# Designing a minibinder, swap by swap

Our target is a quinate/shikimate 5-dehydrogenase/glutamyl-tRNA reductase domain-containing protein from an Ignavibacteriota bacterium.

Here is its sequence: MGSGKQSLSGVAYQLIKEVIKKEDAITIVGVNESTKIIAEKLNQSGFTNLNFVNRTLYKAEELAEKYSGTAYCLDRIEDPLAKSKCLFSCTGSPKYVITSDLLKNIYDKTNYPELIIDMAIPRDIDTEGINEDIKIFNLEGLKFYLEKQKENISSDLSIAEKIIEDEANVFEVWSEAQKDDAFAPFAEKMELMRQQLIDETNAQFSEDEFQLIDKFSRSLIHRLKAIVNQALRTNANQKKAS

And here is our starting minibinder: MSSKERRIKQIEERIDELFDEIGDLVEELKKASSPEEKEELAEEIVMKAFLIIELFVLLVKVASQ

In silico complex, binder last:
Amino acid sequence: MGSGKQSLSGVAYQLIKEVIKKEDAITIVGVNESTKIIAEKLNQSGFTNLNFVNRTLYKAEELAEKYSGTAYCLDRIEDPLAKSKCLFSCTGSPKYVITSDLLKNIYDKTNYPELIIDMAIPRDIDTEGINEDIKIFNLEGLKFYLEKQKENISSDLSIAEKIIEDEANVFEVWSEAQKDDAFAPFAEKMELMRQQLIDETNAQFSEDEFQLIDKFSRSLIHRLKAIVNQALRTNANQKKAS
Amino acid sequence: MSSKERRIKQIEERIDELFDEIGDLVEELKKASSPEEKEELAEEIVMKAFLIIELFVLLVKVASQ
Repeated sequence: MGSGKQSLSGVAYQLIKEVIKKEDAITIVGVNESTKIIAEKLNQSGFTNLNFVNRTLYKAEELAEKYSGTAYCLDRIEDPLAKSKCLFSCTGSPKYVITSDLLKNIYDKTNYPELIIDMAIPRDIDTEGINEDIKIFNLEGLKFYLEKQKENISSDLSIAEKIIEDEANVFEVWSEAQKDDAFAPFAEKMELMRQQLIDETNAQFSEDEFQLIDKFSRSLIHRLKAIVNQALRTNANQKKAS
Repeated sequence: MSSKERRIKQIEERIDELFDEIGDLVEELKKASSPEEKEELAEEIVMKAFLIIELFVLLVKVASQ
């Protein structure tokens, strides 16, 4: 997640403050840089009723503990959503996480949500045919909103250009690091997780059994590094050829 | 088929499913155009790989009982 999403997260936060009261419930779907930024800004501003939803429950529980909120697994999304005036979503899902049928059913019973913010690409939320009174902002809408705000403060155009330029510079540096060895940070994470698992289970197994687990896990990580790096090089070659 | 053999077979089938899912994610990674998409896919691959390792540990434990 780059600093450009942090700027749009700031816009999303301002929209929430304009529409939602501090005591109103807000559902935040996904655990990443954008949702962490939103959660922090909301918490600092006195929003006390935060619901955190994630496919992996323990990640939602970590945010809920930090911000005194409530955690839900994604398959339980109806529960917090039925109580929340605002739905904020940013996940890595390639498919809709929230269907229009679900939103319609909840709205018919509750008149909630009143505000939907979807920062995901592809979008997390299917808003086709939902009630027109619901305010909907996707990533494109947030960019448009930010540009409209800057027009009203024309003396700050250089500030807007600097923000955009700063985001491009941060992204460019991040991209260069990925070109050198894009999978290395993830491979290091996998090795640390593997070693921790091995250490936790070492006493449960004979030396022969331990060697099987150690060999298998090392081989899996090695093969995945090769497969993922090859997939990333294929994308780079496609960009170069175009 | 014994209870032990059933458990081993179930664990092996789940591991095979996870390998297939990783294969699908790798194909998505080849098509991904944004760094955010690439990062999300790589993270998902990592989590599924870790689950495979946990299941293999369980497989060895069941097989050794």

Every structure here, and the direction of every change in binding, is a computed prediction that no measurement has confirmed.

## 1. L29V

We begin in the binder's first helix with L29V, which is predicted to leave the stability of the complex about unchanged. Valine keeps the position hydrophobic while shortening its reach. Neither version can be placed reliably on the target, so we have no contacts to compare. The starting sequence remains our working design.

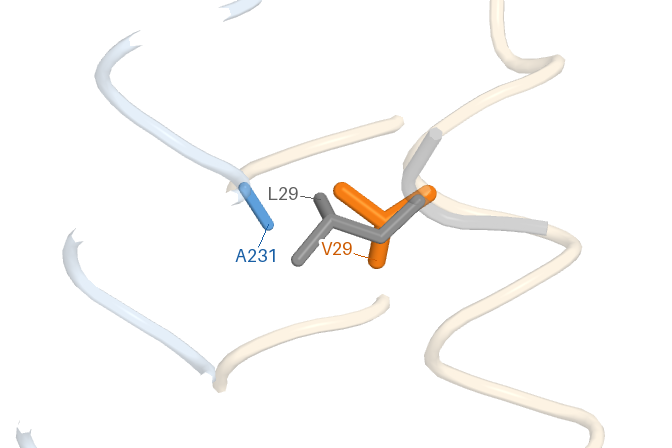
L29V beside target Ala231, with the old side chain in gray, the new one in orange and the target in blue. Dashes in these pictures mark polar contacts in a single prediction; a bond that most other predictions lack is treated as absent in the text.

## 2. V60E and K61Y

Near the end of the second helix we pair V60E with K61Y, and this mutant is predicted to destabilize the complex. A hydrophobic side chain becomes an acid, and a positive one becomes aromatic. With no dependable binding geometry before or after, we cannot say which matters. We keep neither.

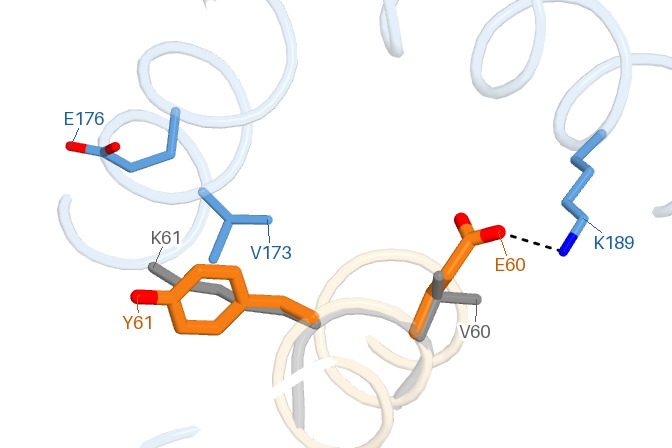
V60E and K61Y with target Val173, Glu176 and Lys189.

## 3. I45H and F56A

Destabilization is also the prediction for I45H with F56A, both in the second helix. Histidine is more polar than isoleucine, and alanine gives up an entire ring. Lost hydrophobic surface may be the cost, but there are still no trustworthy contacts to check that against. Both swaps are dropped.

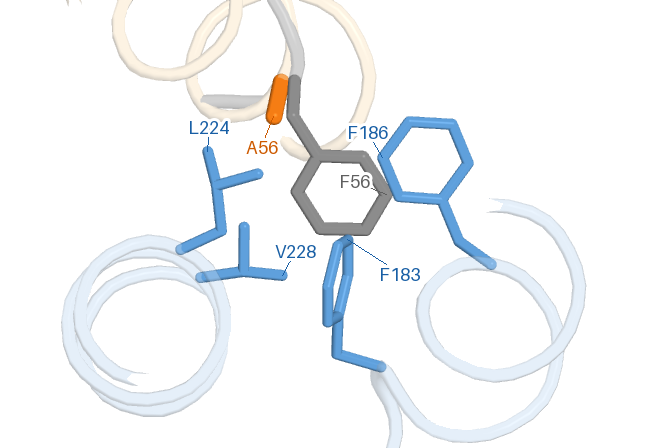
F56A with target Phe183, Phe186, Leu224 and Val228.

## 4. K31Y

Now take K31Y, at the end of the first helix. This swap is predicted to stabilize the complex. Where the lysine version has no settled placement, the mutant does, and its Tyr31 rests against target Gln238. A broad, rigid ring plausibly offers that glutamine a better surface than a flexible lysine can. This becomes the working design.

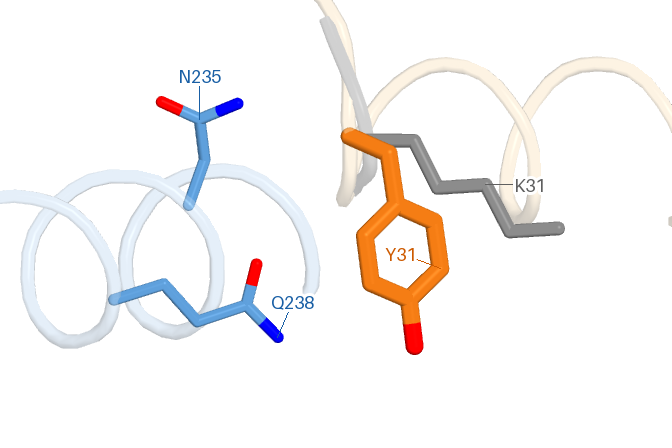
K31Y near target Asn235 and Gln238.

## 5. E54D

In the second helix, E54D is predicted to destabilize the complex severely. Binder Glu54 lies against target Leu197, whereas with aspartate the whole binder's position becomes uncertain. Notice that the charge is the same and only one methylene is gone. Glutamate's longer stem may be needed to reach the leucine, and aspartate is also a poorer helix former. We stay with Glu54.

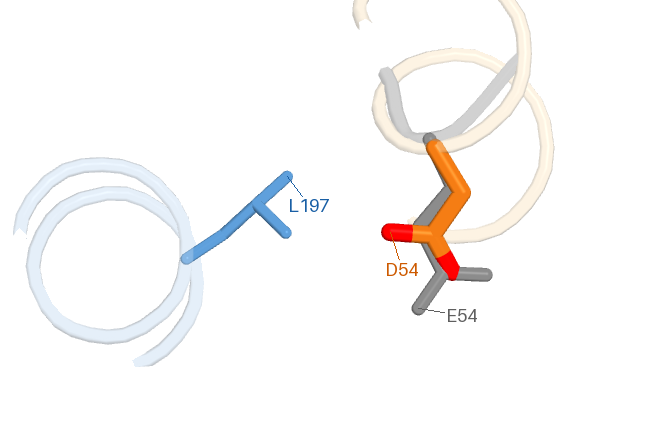
E54D next to target Leu197.

## 6. V57I

One turn along, we try V57I, and the prediction is a strongly destabilized complex. Binder Val57 sits in a hydrophobic patch formed by target Leu197, Phe205 and Ile213, and the mutant has no reliable fit. Perhaps the extra carbon is hard to accommodate as the binder currently sits, though the contacts do not show why. The working design keeps valine.

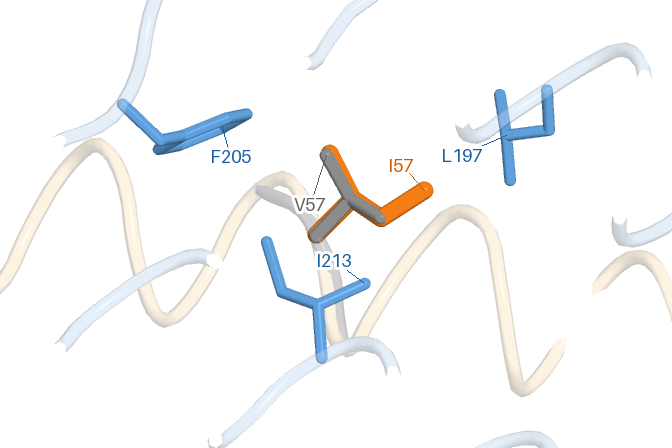
V57I among target Leu197, Phe205 and Ile213.

## 7. E12R and A32R

Together, E12R in the first helix and A32R in the loop are predicted to destabilize the complex. Binder position 12 moves from target Ile159 to Ile163, while position 32 keeps its backbone hydrogen bond to target Asn235.

As the binder shifts, its Lys38 meets target Leu232 and Asn235. But its Leu29 and Lys30 lose their backbone hydrogen bonds to Asn235, and Lys30 leaves target Thr234. Those losses may outweigh the gains, and we discard the pair.

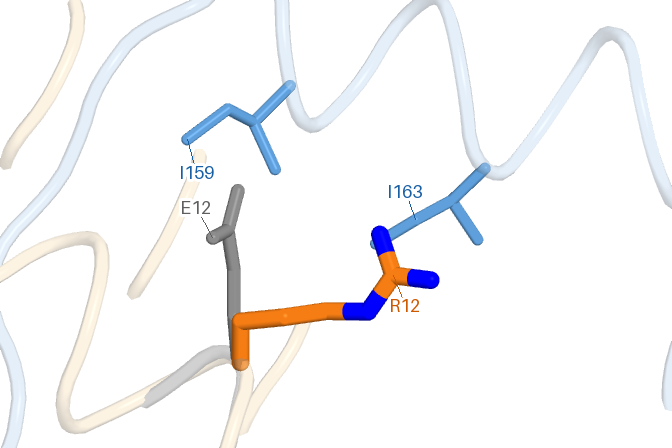
E12R with target Ile159 and Ile163.

## 8. E40R, V57I and A63K

This mutant combines E40R, V57I and A63K along the second helix, and it is predicted to destabilize the complex greatly. Binder Glu40 and Ala63 have no consistent partners beforehand, while Val57 touches target Leu197, Phe205 and Ile213. Afterward, no clear arrangement emerges. V57I alone does similar damage in this working design, so we learn little about the charge swaps. None is kept.

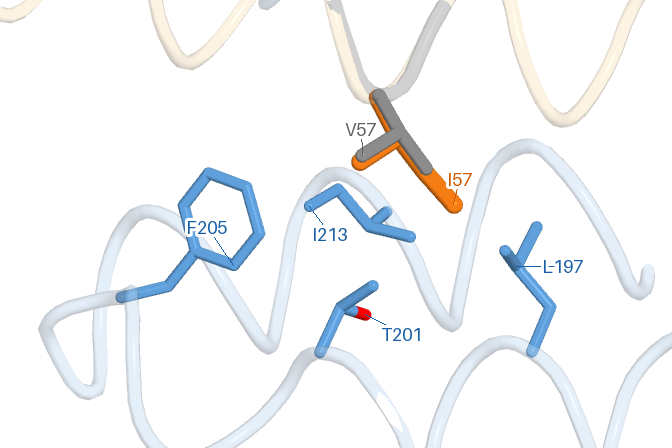
V57I with target Leu197, Thr201, Phe205 and Ile213.

## 9. E12K and A42L

Next come E12K in the first helix and A42L in the second, a pair predicted to stabilize the complex substantially. Binder Lys12 only grazes target Ile159, against which the glutamate rested. Binder Ala42 reached only target Phe186, and leucine extends to Ala182 too.

The binder also resettles, bringing its Ile45, Ala49 and Val57 against target Phe186, Met190 and Thr201, respectively. Better filling of a hydrophobic surface is a reasonable explanation, although neither swap is tested alone. Both enter the working design.

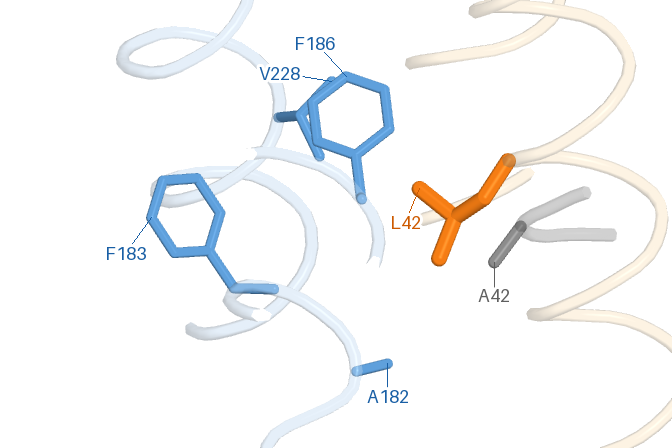
A42L among target Ala182, Phe183, Phe186 and Val228.

## 10. L29H and F50Y

With L29H in the first helix and F50Y in the second, the complex is predicted to be sharply destabilized. Binder Leu29 normally touches target Ala231 and Leu232, with a backbone hydrogen bond to Asn235, and binder Phe50 covers target Met193 and Leu197. The mutant cannot be positioned with any certainty. Each swap brings a polar group to a greasy surface, so either could be responsible. We take neither.

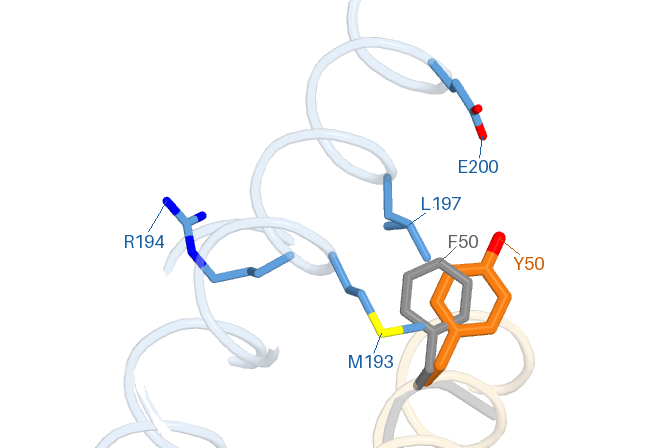
F50Y with target Met193, Arg194, Leu197 and Glu200.

## 11. K30R

Late in the first helix, K30R is predicted to make little difference to stability. Arginine preserves the lysine's contacts with target Ala231 and Thr234 and the backbone hydrogen bond to Asn235. It adds a hydrogen bond to Thr234, and a shift lets binder Lys61 bond to target Gln204. Such bonds may merely replace ones made to water. Lys30 stays.

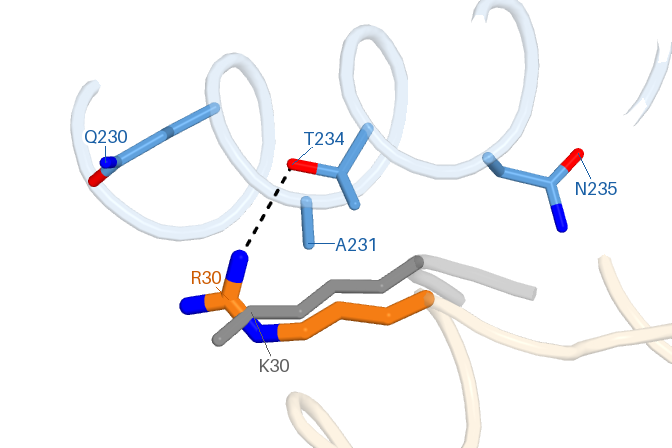
K30R beside target Gln230, Ala231, Thr234 and Asn235.

## 12. I53V

Trimming the second helix with I53V comes out roughly neutral for predicted stability. Binder Ile53 touches target Leu197, Ser217 and Leu220. With valine, the binder adjusts and only the Leu220 contact drops away from this position. A smaller branched hydrophobe seems sufficient, but it offers no clear advantage, and isoleucine remains.

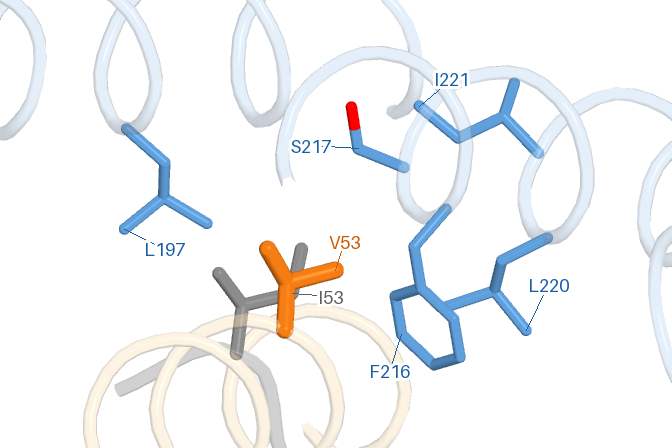
I53V with target Leu197, Ser217 and Leu220.

## 13. V57I

We meet V57I again, now in a working design carrying Lys12 and Leu42, and here it is predicted to stabilize the complex. Valine and isoleucine both contact target Thr201, Phe205 and Ile213, though the binder moves.

Compare mutant 6, where the valine being replaced touched target Leu197 instead of Thr201. The repositioning in mutant 9 may have opened room that the extra carbon can fill. So the same swap can have opposite effects in different backgrounds. We carry Ile57 forward.

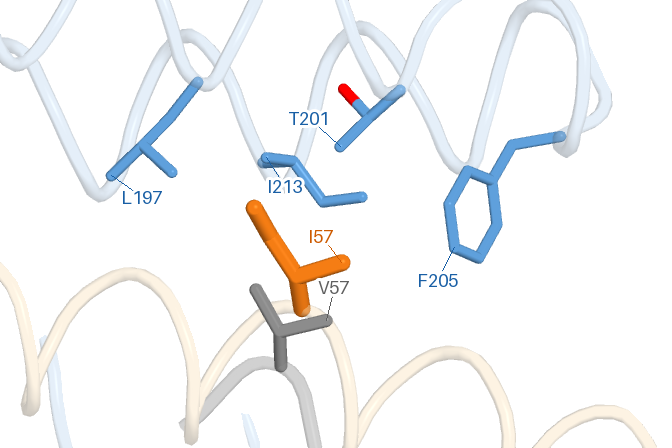
V57I amid target Leu197, Thr201, Phe205 and Ile213.

## 14. L29Q, F50Q and I53T

Across the two helices, L29Q, F50Q and I53T are predicted to destabilize the complex heavily. Beforehand, binder Leu29 meets target Ala231 and Leu232, binder Phe50 meets Met193 and Leu197, and binder Ile53 meets Leu197, Ser217 and Leu220. Afterward, there is no convincing binding mode. These mostly nonpolar partners probably cannot repay polar side chains for shedding water, though we cannot single out one swap. All are set aside.

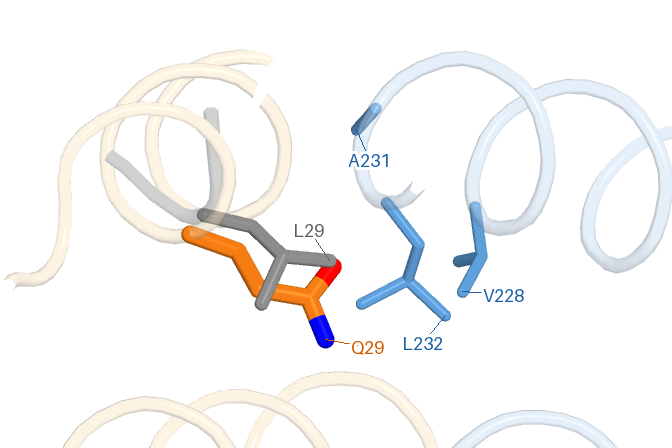
L29Q near target Val228, Ala231 and Leu232.

## 15. A32S, K38I and F50I

Here A32S in the loop joins K38I and F50I in the second helix, and the combination is predicted to stabilize the complex. Binder Ser32 retains the backbone hydrogen bond to target Asn235. Binder Ile38 only brushes target Leu232, Asn235 and Lys239, but it removes a positive charge that sat near Lys239. Binder position 50 keeps target Met193 and trades Leu197 for Met190.

With the accompanying shift, binder Leu42, Glu43 and Ile53 pick up target Phe183, Phe186 and Arg194, respectively. Binder Ile45 and Ala49 leave target Phe186 and Met190, and binder Ser64 loses its hydrogen bond to target Glu209. Less repulsion and a better fit could both contribute. We adopt all three swaps.

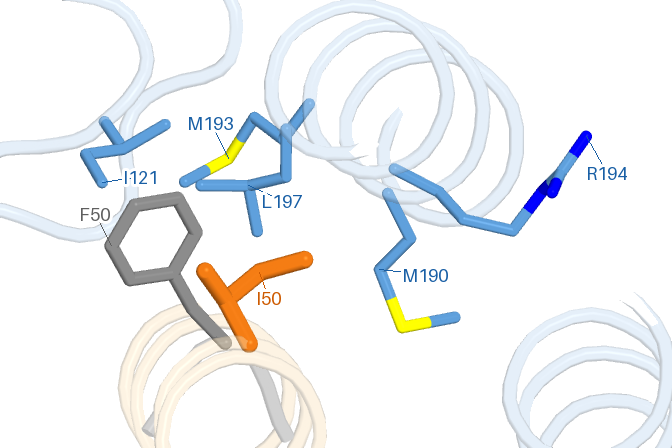
F50I with target Met190, Met193, Arg194 and Leu197.

## 16. I8R

Early in the first helix, I8R is predicted neither to stabilize nor to destabilize the complex appreciably. Binder Ile8 has no regular partner, and after a shift the arginine just skims target Asp156. The charges are complementary, but the encounter is probably too marginal to help. We retain Ile8.

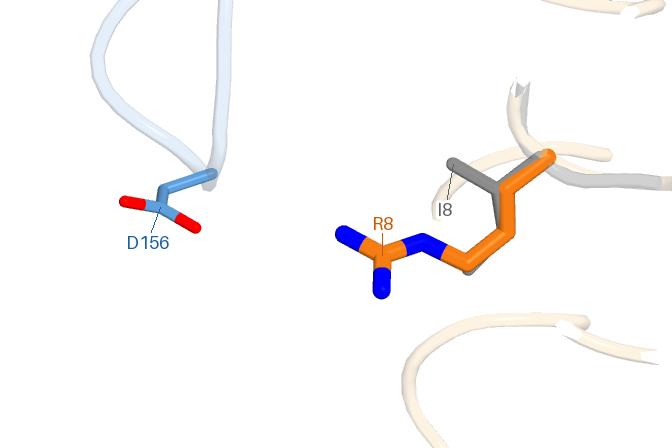
I8R near target Asp156.

## 17. I11V

Predicted stability also holds about level with I11V, one turn further on. The binder moves, but neither side chain makes lasting contact with the target, which may be why losing a carbon matters so little. The working design stands.

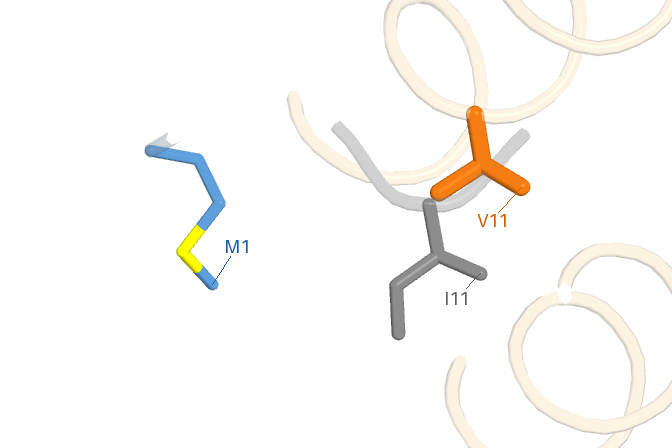
I11V with target Met1.

## 18. E39Y, K48Y and A63R

For E39Y, K48Y and A63R, all in the second helix, the prediction is essentially unchanged stability. The binder shifts, and its position 39 gives up a salt bridge to target Arg55 while staying against Phe186. Binder positions 48 and 63 have no persistent partners either way. The salt bridge may be dispensable, or aromatic packing may offset its loss. These swaps are not kept.

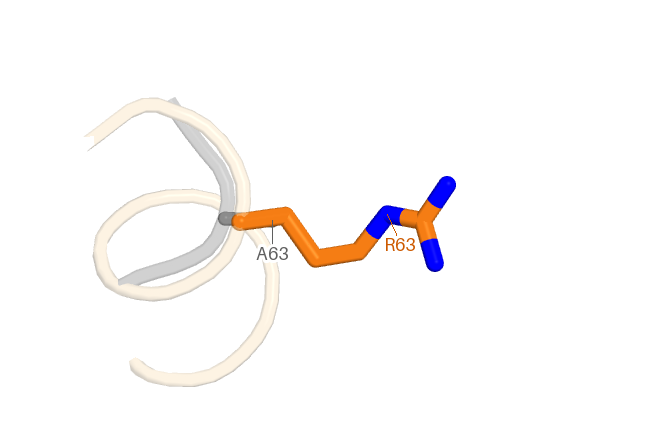
A63R, with no target residue near enough to be drawn.

## What this target wants

Our best design overall is mutant 15, which carries E12K, K31Y, A32S, K38I, A42L, F50I and V57I. It is predicted to form a far more stable complex than the starting binder.

Here is its sequence: MSSKERRIKQIKERIDELFDEIGDLVEELKYSSSPEEIEELLEEIVMKAILIIELFILLVKVASQ

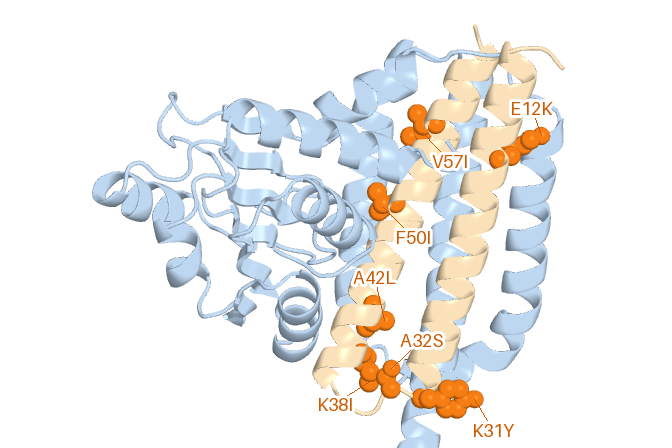
The final complex, with the target in pale blue, the binder in pale orange and side chains that differ from the start as orange spheres.

The predictions favor a long hydrophobic face on the binder's second helix. Its aliphatic Leu42, Val46 and Ile50 cover target Phe183, Phe186, Met190 and Met193. Further along, binder Ile52, Ile53, Phe56, Ile57 and Val60 meet the surface around target Leu197, Phe205, Ile213, Phe216 and Leu220. Binder position 53 tolerates valine, position 54 prefers glutamate to aspartate, and isoleucine at 57 helps only in the background containing Lys12 and Leu42.

On the first helix, hydrophobic Phe19, Val26 and Leu29 meet target Leu220, Ile227 and Ala231, and tyrosine is favored at binder position 31, against target Gln238. Backbone hydrogen bonds linking binder positions 29, 30 and 32 to target Asn235 look worth preserving.

In the modelled salt bridges, binder Arg14 pairs with target Glu33, binder Glu39 and Glu43 with Arg55, and binder Glu40 with Lys59, although none is shown to be essential. An uncharged binder position 38 appears to suit nearby target Lys239.

The predictions argue against polar swaps across the hydrophobic face, particularly at binder positions 29 and 50, though that evidence comes from combined swaps. They also offer little reward for extra surface hydrogen bonds, or for changes at positions that hardly reach the target.